# Mutating a minibinder against ribosome-recycling factor

A loop tyrosine stood out at this site on ribosome-recycling factor from Candidatus Berkelbacteria, because side chains from both helices of a 66-residue minibinder gathered around it. A target phenylalanine and aspartate also met the helices, while the binder's N-terminal loop lay along a neighbouring stretch of strand and loop.

Target sequence: MVKDIISDAEKRMVGALSNLSEELKKIRTNRANSSLVEDIPVSYYGSTISLKEAATITTPEPSLIQIKPFDRNAIGDIELAIRNAELGFSPINDGTFVRISIPSLTEERRVELASQVKRAGENAKVQLRTLRGEAWSKVQDLVKKSEATEDDKYRSEKELNELIERMNKQVDSTVSAKEAEVMKI

Starting binder: SPEDKPWEDMTLAEKFEANSRGLLVVIRRARRRFGPGSPERRREIRRLRRMFLAAVLDDVEEALAQ

This is the structural model for those sequences.
Amino acid sequence: MVKDIISDAEKRMVGALSNLSEELKKIRTNRANSSLVEDIPVSYYGSTISLKEAATITTPEPSLIQIKPFDRNAIGDIELAIRNAELGFSPINDGTFVRISIPSLTEERRVELASQVKRAGENAKVQLRTLRGEAWSKVQDLVKKSEATEDDKYRSEKELNELIERMNKQVDSTVSAKEAEVMKI
Amino acid sequence: SPEDKPWEDMTLAEKFEANSRGLLVVIRRARRRFGPGSPERRREIRRLRRMFLAAVLDDVEEALAQ
Repeated sequence: MVKDIISDAEKRMVGALSNLSEELKKIRTNRANSSLVEDIPVSYYGSTISLKEAATITTPEPSLIQIKPFDRNAIGDIELAIRNAELGFSPINDGTFVRISIPSLTEERRVELASQVKRAGENAKVQLRTLRGEAWSKVQDLVKKSEATEDDKYRSEKELNELIERMNKQVDSTVSAKEAEVMKI
Repeated sequence: SPEDKPWEDMTLAEKFEANSRGLLVVIRRARRRFGPGSPERRREIRRLRRMFLAAVLDDVEEALAQ
């Protein structure tokens, strides 16, 4: 049925947008944020607690995470937990604070990441065009088999064009937001 | 926001809230680790209380130096 074909196409296009969002999450902005470290498991009194439970975490600068343990006896275990998390950041322990320097992006790396964001968006649009083409082909097959009318074909073409236009706009919005995030750093 | 600045620039109220939250967590863990009435539990809770008081007094003294 033509309505089912269009509904299925929309579901698959939403899936393509979700894949784009997941792909863009992997492109790090290298901005200091407590969420980078707050869930790191720390051994404390023979059990595991999260770093945010064991310490106050601040980000005084875009390149710096500052960690102040409540219990100074835990500072060595906190440093070890951060090293074991293998985040690519080297913690520095001064006896009161553990500090993590987040490497800043060079302009060349920033441009490369922006290029990766653009390519991901274009790949998503290619996926959307493929999904529209597959749905259109199925509609045409139903009309050829006299299981749908020419009026159904006309309406479904309009609906598919409106659908892909909406989806392309969402791709553009998602890409622009990530590009701005990357260039802001 | 307390996340936007170093510990040293936090207000007295912000530091007290952070220290109080930390104290609650660590006391609960010490109580879970050591049984009621044990010398180990008594020793650790006393240490944690002393650390909390020292932190509060240090924070007050720092604020007065401003």

All structures and mutation effects described here came from computation, and none was measured. Each variant was built on the best design so far, called the parent sequence. Mutations always refer to the binder.

## 1. Leu48→Met

Leu48, in helix 2, rested against target Asp71. The predicted result of Leu48→Met was a large setback. The variant could not be placed reliably on the target, so even a conservative hydrophobic swap mattered, perhaps because the longer methionine did not fit.

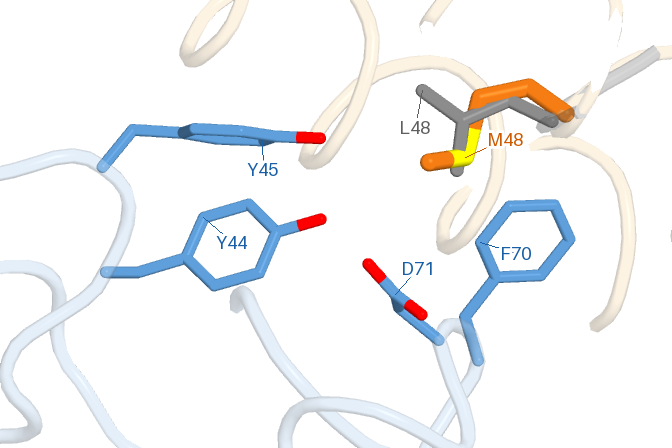
Leu48→Met overlaid on the parent pose, with the old side chain in gray, the new one in orange, and target Tyr44, Tyr45, Phe70 and Asp71 in blue. The close-ups each come from a single predicted structure, whose polar contacts are dashed; a bond that most other predictions lack is treated as absent in the text.

## 2. Arg47→Tyr

Arg47, in helix 2, formed a salt bridge with target Asp71 and touched Asn73. According to the prediction, the Arg47→Tyr variant bound far worse than the parent sequence. No dependable binding mode emerged. Losing the positive charge opposite the aspartate was a likely cause.

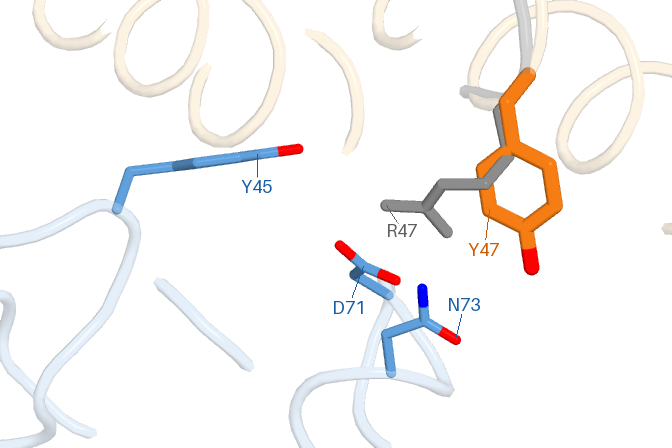
Arg47→Tyr overlaid on the parent pose, near target Tyr45, Asp71 and Asn73.

## 3. Glu44→Thr

Glu44, in helix 2, lay against target Tyr45 and hydrogen-bonded to it. Much weaker binding was computed for Glu44→Thr. The binder's placement became uncertain, possibly because threonine was too short to reach the tyrosine and also less suited to a helix.

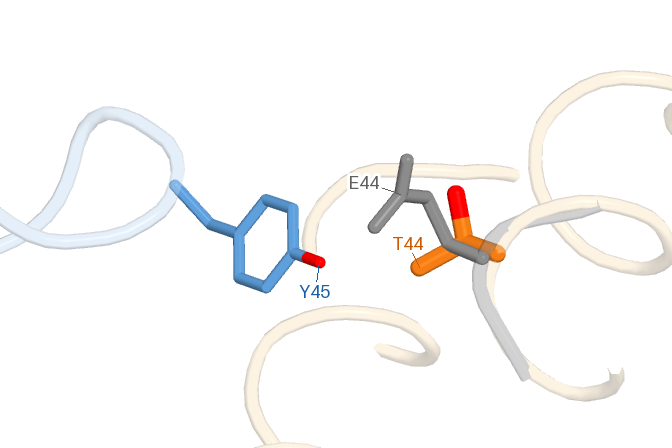
Glu44→Thr overlaid on the parent pose, beside target Tyr45.

## 4. Pro2→Gln and Leu23→Asp

Pro2, in the N-terminal loop, only grazed target Thr58, whereas Leu23 in helix 1 packed against target Phe70. Set against the parent sequence, this variant was a far weaker predicted binder. It had no convincing docked arrangement. A carboxylate facing the phenyl ring seemed the likelier problem, although neither mutation was tested alone.

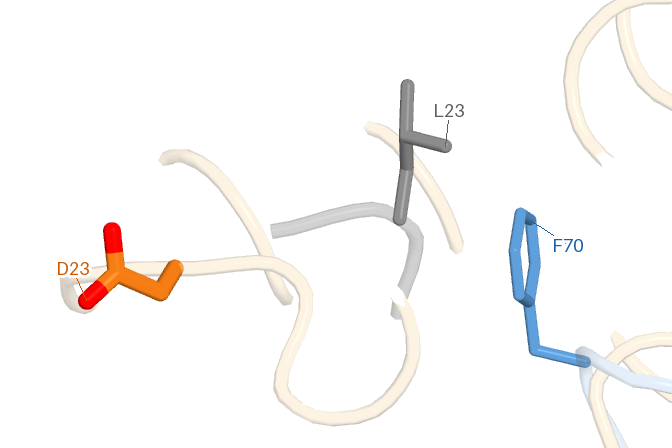
Leu23→Asp overlaid on the parent pose, beside target Phe70.

## 5. Val26→Ala, Arg29→Glu and Glu44→Leu

In helix 1, Val26 touched target Tyr44 and Phe70, and Arg29 lay across target Tyr44, Tyr45 and Ile49. Glu44 supplied its hydrogen bond to target Tyr45. Together, the mutations were a major predicted setback, and no reliable complex was obtained. Reduced packing, charge reversal and the missing hydrogen bond could each have contributed.

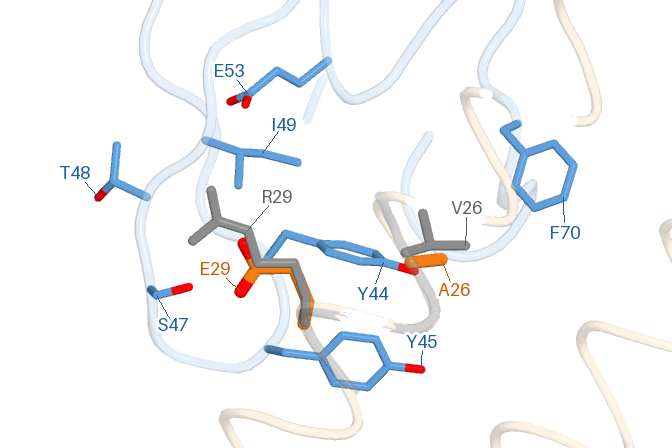
Arg29→Glu and Val26→Ala overlaid on the parent pose, near target Tyr44, Tyr45, Ile49 and Phe70.

## 6. Ser1→Gly and Val26→Thr

The terminal Ser1 had no persistent target contact, and Val26 sat against target Tyr44 and Phe70. The prediction had this variant binding better, and it became the parent sequence. Gly1 likewise found no steady partner, while Thr26 kept both aromatic contacts. Threonine resembles valine in shape but carries a hydroxyl, which may have suited the tyrosine's polar edge. The contacts themselves did not explain the gain.

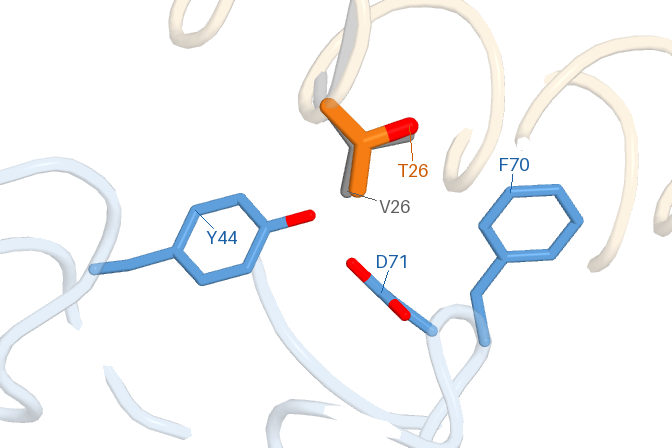
Val26→Thr with target Tyr44, Phe70 and Asp71.

## 7. Arg29→Met

In the new parent, Arg29 covered target Tyr44, Tyr45 and Ile49 and hydrogen-bonded to Ser47 and the Thr48 backbone. Tighter binding was computed for Arg29→Met, which was carried forward. Met29 gave up the hydrogen bonds but packed against target Tyr44, Tyr45, Ser47 and Ile49. This largely hydrophobic patch probably preferred a flexible nonpolar chain to a charged group that had to shed water.

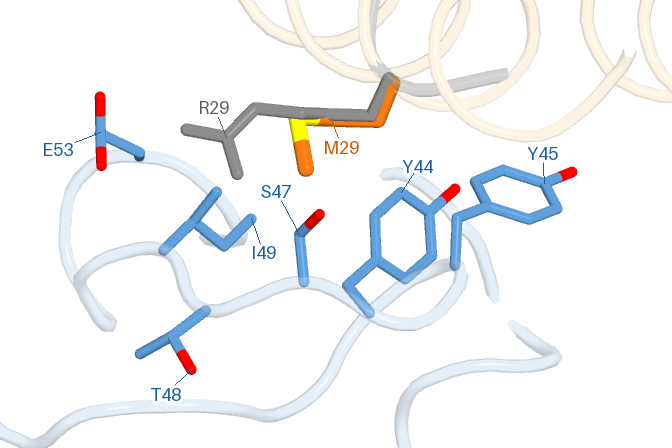
Arg29→Met with target Tyr44, Tyr45, Ser47, Thr48 and Ile49.

## 8. Phe34→Trp and Leu48→Gln

Phe34, in the loop between the helices, leaned on target Tyr45, and Leu48 on target Asp71. Compared with the parent sequence, the variant was a much weaker binder in the model.

Gln48 hydrogen-bonded to target Tyr44 and Asp71, but Trp34 made no lasting contact. Binder Arg47 also lost its packing against target Asn73, and binder Glu44 now sat close to the like-charged target Asp71. The new hydrogen bonds apparently could not offset the lost packing and added repulsion.

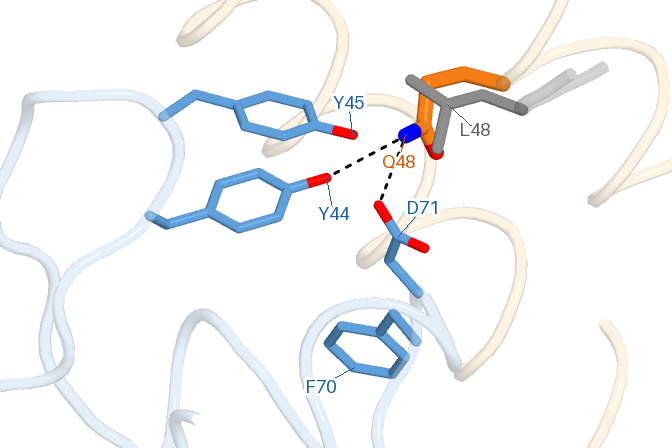
Leu48→Gln with target Tyr44, Tyr45, Phe70 and Asp71.

## 9. Glu3→Val, Asp4→Tyr and Thr26→Ser

In the N-terminal loop, Glu3 hydrogen-bonded through its backbone to target Thr59, and Asp4 only brushed target Thr59 and Pro60. Thr26 touched target Tyr44 and Phe70. The predicted result was an improvement, and all three mutations were kept.

Tyr4 hydrogen-bonded to target Arg31 and lay against Thr59, Glu61 and Pro62. Val3 retained a backbone hydrogen bond to target Thr59, and binder Lys5 gained a backbone-to-backbone bond with the same residue. Ser26 kept its aromatic neighbours and added a hydrogen bond to target Tyr44. Both a better-anchored loop and the serine's bond were plausible contributors, but their effects were not separated.

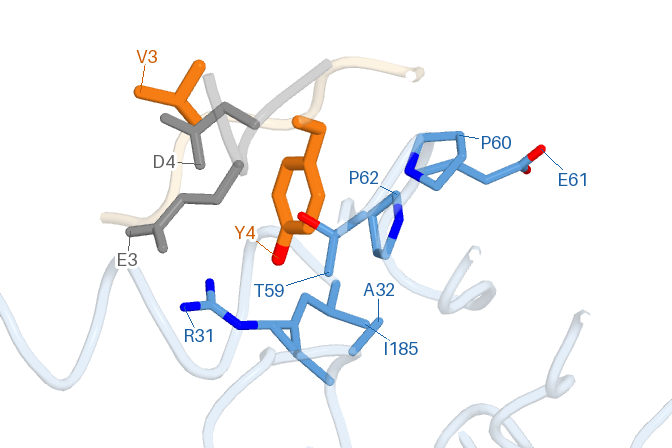
Asp4→Tyr and Glu3→Val with target Arg31, Thr59, Pro60, Glu61 and Pro62.

## 10. Leu23→Phe and Leu48→Val

Leu23 met target Phe70, and Leu48 met target Asp71. According to the prediction, this variant bound about as well as the parent sequence, which was retained. Phe23 still touched target Phe70, Val48 now packed against that ring instead of Asp71, and binder Val3 lost its backbone bond to target Thr59. These hydrophobic replacements appeared tolerable, at least as a pair.

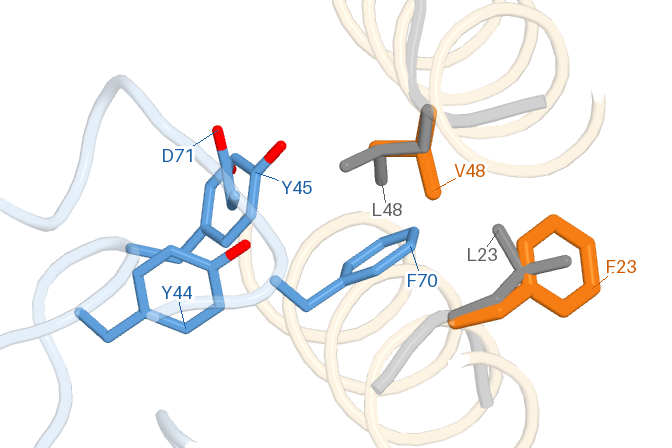
Leu48→Val and Leu23→Phe with target Tyr44, Tyr45, Phe70 and Asp71.

## 11. Leu48→Asp

Leu48 still lay against target Asp71 in the parent. The computation gave far weaker binding for Leu48→Asp, with no trustworthy pose. Placing a carboxylate beside the target's aspartate probably added repulsion while removing nonpolar packing.

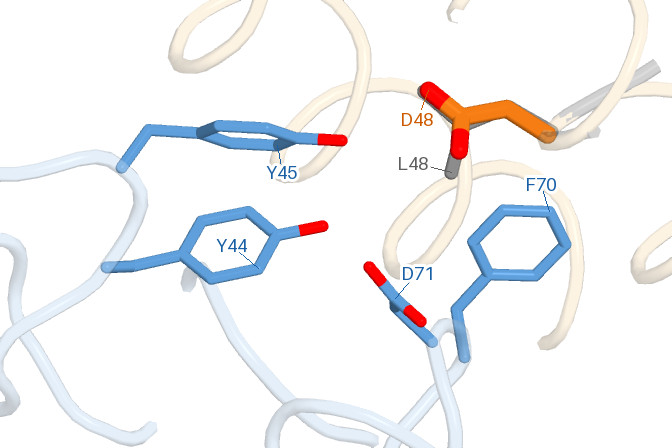
Leu48→Asp overlaid on the parent pose, near target Tyr44, Tyr45, Phe70 and Asp71.

## 12. Met29→Glu and Leu48→Phe

Met29 covered target Tyr44, Tyr45 and Ile49, while Leu48 adjoined target Asp71. Relative to the parent sequence, this variant was a much poorer predicted binder, and its position on the target was unresolved. Glutamate may have been costly on the hydrophobic patch, and phenylalanine may have been too bulky for position 48.

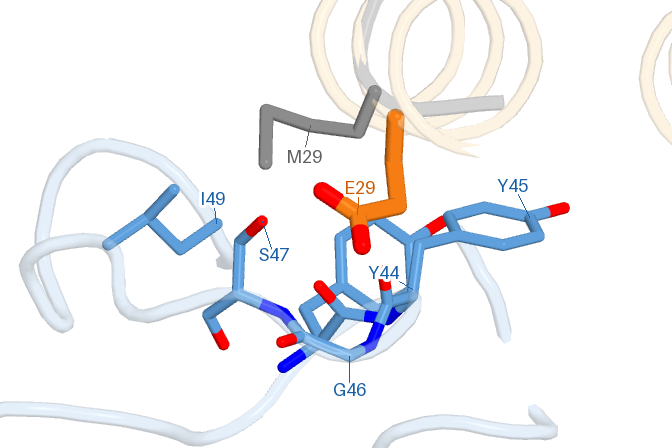
Met29→Glu overlaid on the parent pose, near target Tyr44, Tyr45, Ser47 and Ile49.

## 13. Tyr4→Pro, Met29→Asn and Glu44→Val

Tyr4 bonded to target Arg31 and touched Thr59, Glu61 and Pro62. Met29 covered the target's Tyr44, Tyr45 and Ile49 patch, and Glu44 bonded to target Tyr45. The combination was a severe predicted setback that left no well-defined complex. Each mutation shortened an interacting side chain, so any of them could have been responsible.

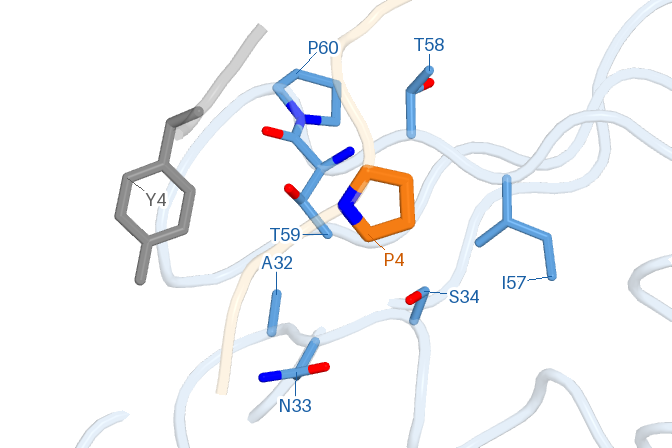
Tyr4→Pro overlaid on the parent pose, near target Ala32, Thr58, Thr59 and Pro60.

## 14. Lys5→Gln, Glu8→Asp and Arg47→Gln

In the N-terminal loop, Lys5 paired its backbone with that of target Thr59, and Glu8 skimmed target Gln66 and Phe97. Arg47 held its salt bridge to target Asp71, bonded to Tyr45 and touched Asn73. The variant was predicted to bind far worse than the parent sequence. It could not be docked with confidence. Loss of the salt bridge would fit the result of variant 2, though the loop mutations could not be excluded.

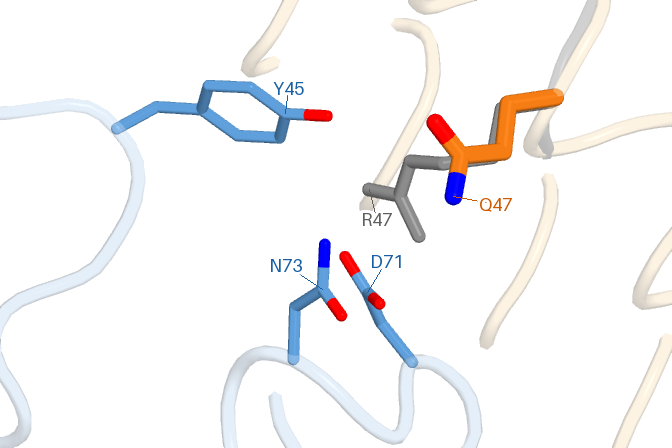
Arg47→Gln overlaid on the parent pose, near target Tyr45, Asp71 and Asn73.

## 15. Tyr4→Leu and Arg47→Tyr

Tyr4 engaged target Arg31, Thr59, Glu61 and Pro62, and Arg47 engaged target Tyr45, Asp71 and Asn73. Weaker binding was computed for this pair.

Leu4 made only glancing contact with target Thr58, Thr59 and Pro60. Tyr47 hydrogen-bonded to target Asp71 and Asn73 but could not form a salt bridge. Binder Val3 lost its bond to target Thr59, and binder Leu48 and Met51 lost their packing against target Asp71 and Phe70, respectively. Both parts of the interface seemed to have loosened.

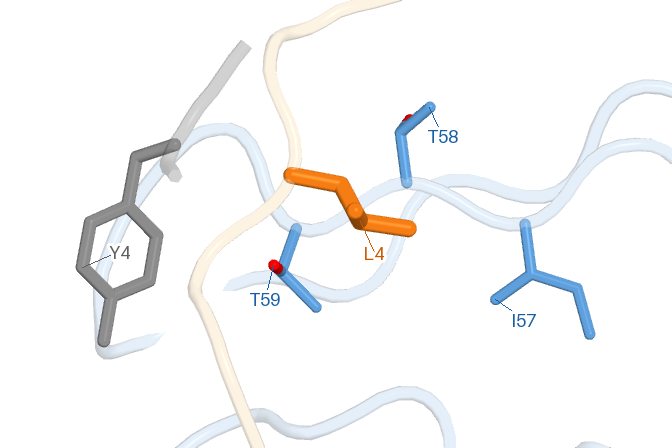
Tyr4→Leu with the parent overlaid on the variant's pose, near target Ile57, Thr58 and Thr59.

## 16. Lys5→Arg

Lys5 met target Thr59 through a backbone-to-backbone hydrogen bond. Set against the parent sequence, the Lys5→Arg variant was a roughly equivalent predicted binder and was not adopted. Arg5 made the same bond, presumably because exchanging similar side chains left the main chain undisturbed.

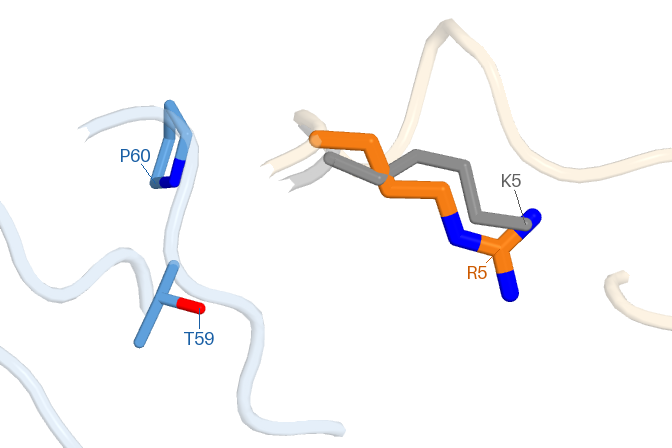
Lys5→Arg with target Thr59 and Pro60.

## The best design and what the predictions favored

Variant 9 was the best design, with far better predicted binding than the start and a confidently modelled interface. It carried Ser1→Gly, Glu3→Val, Asp4→Tyr, Val26→Ser (by way of threonine) and Arg29→Met.

Final binder: GPVYKPWEDMTLAEKFEANSRGLLVSIRMARRRFGPGSPERRREIRRLRRMFLAAVLDDVEEALAQ

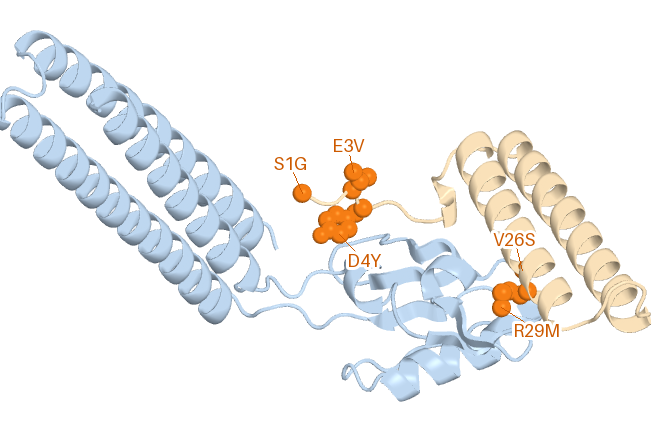
The final complex, with the target in pale blue, the binder in pale orange and the side chains that differ from the start as orange spheres.

Around target Tyr44 and Tyr45, the predictions favored nonpolar methionine at binder position 29 and hydrogen-bonding glutamate at 44. A small hydroxyl side chain at 26 also featured in improved variants, always alongside other mutations. Around target Phe70 and Asp71, they favored positively charged arginine at 47, a hydrophobic residue at 23, and a compact, branched one at 48, meaning leucine or possibly valine.

The favored N-terminal loop paired its backbone with target Thr59 and offered a tyrosine at position 4, which could both pack and hydrogen-bond to target Arg31. Binder Trp7, Met51 and Phe52 also lined the interface but were never varied.

The clearest changes to avoid, by these predictions, were tyrosine at 47, threonine at 44, and methionine or aspartate at 48. Combined mutations also argued, less directly, against acidic residues at 23 or 29, polar or bulky residues at 48, and replacing Tyr4 or Phe34.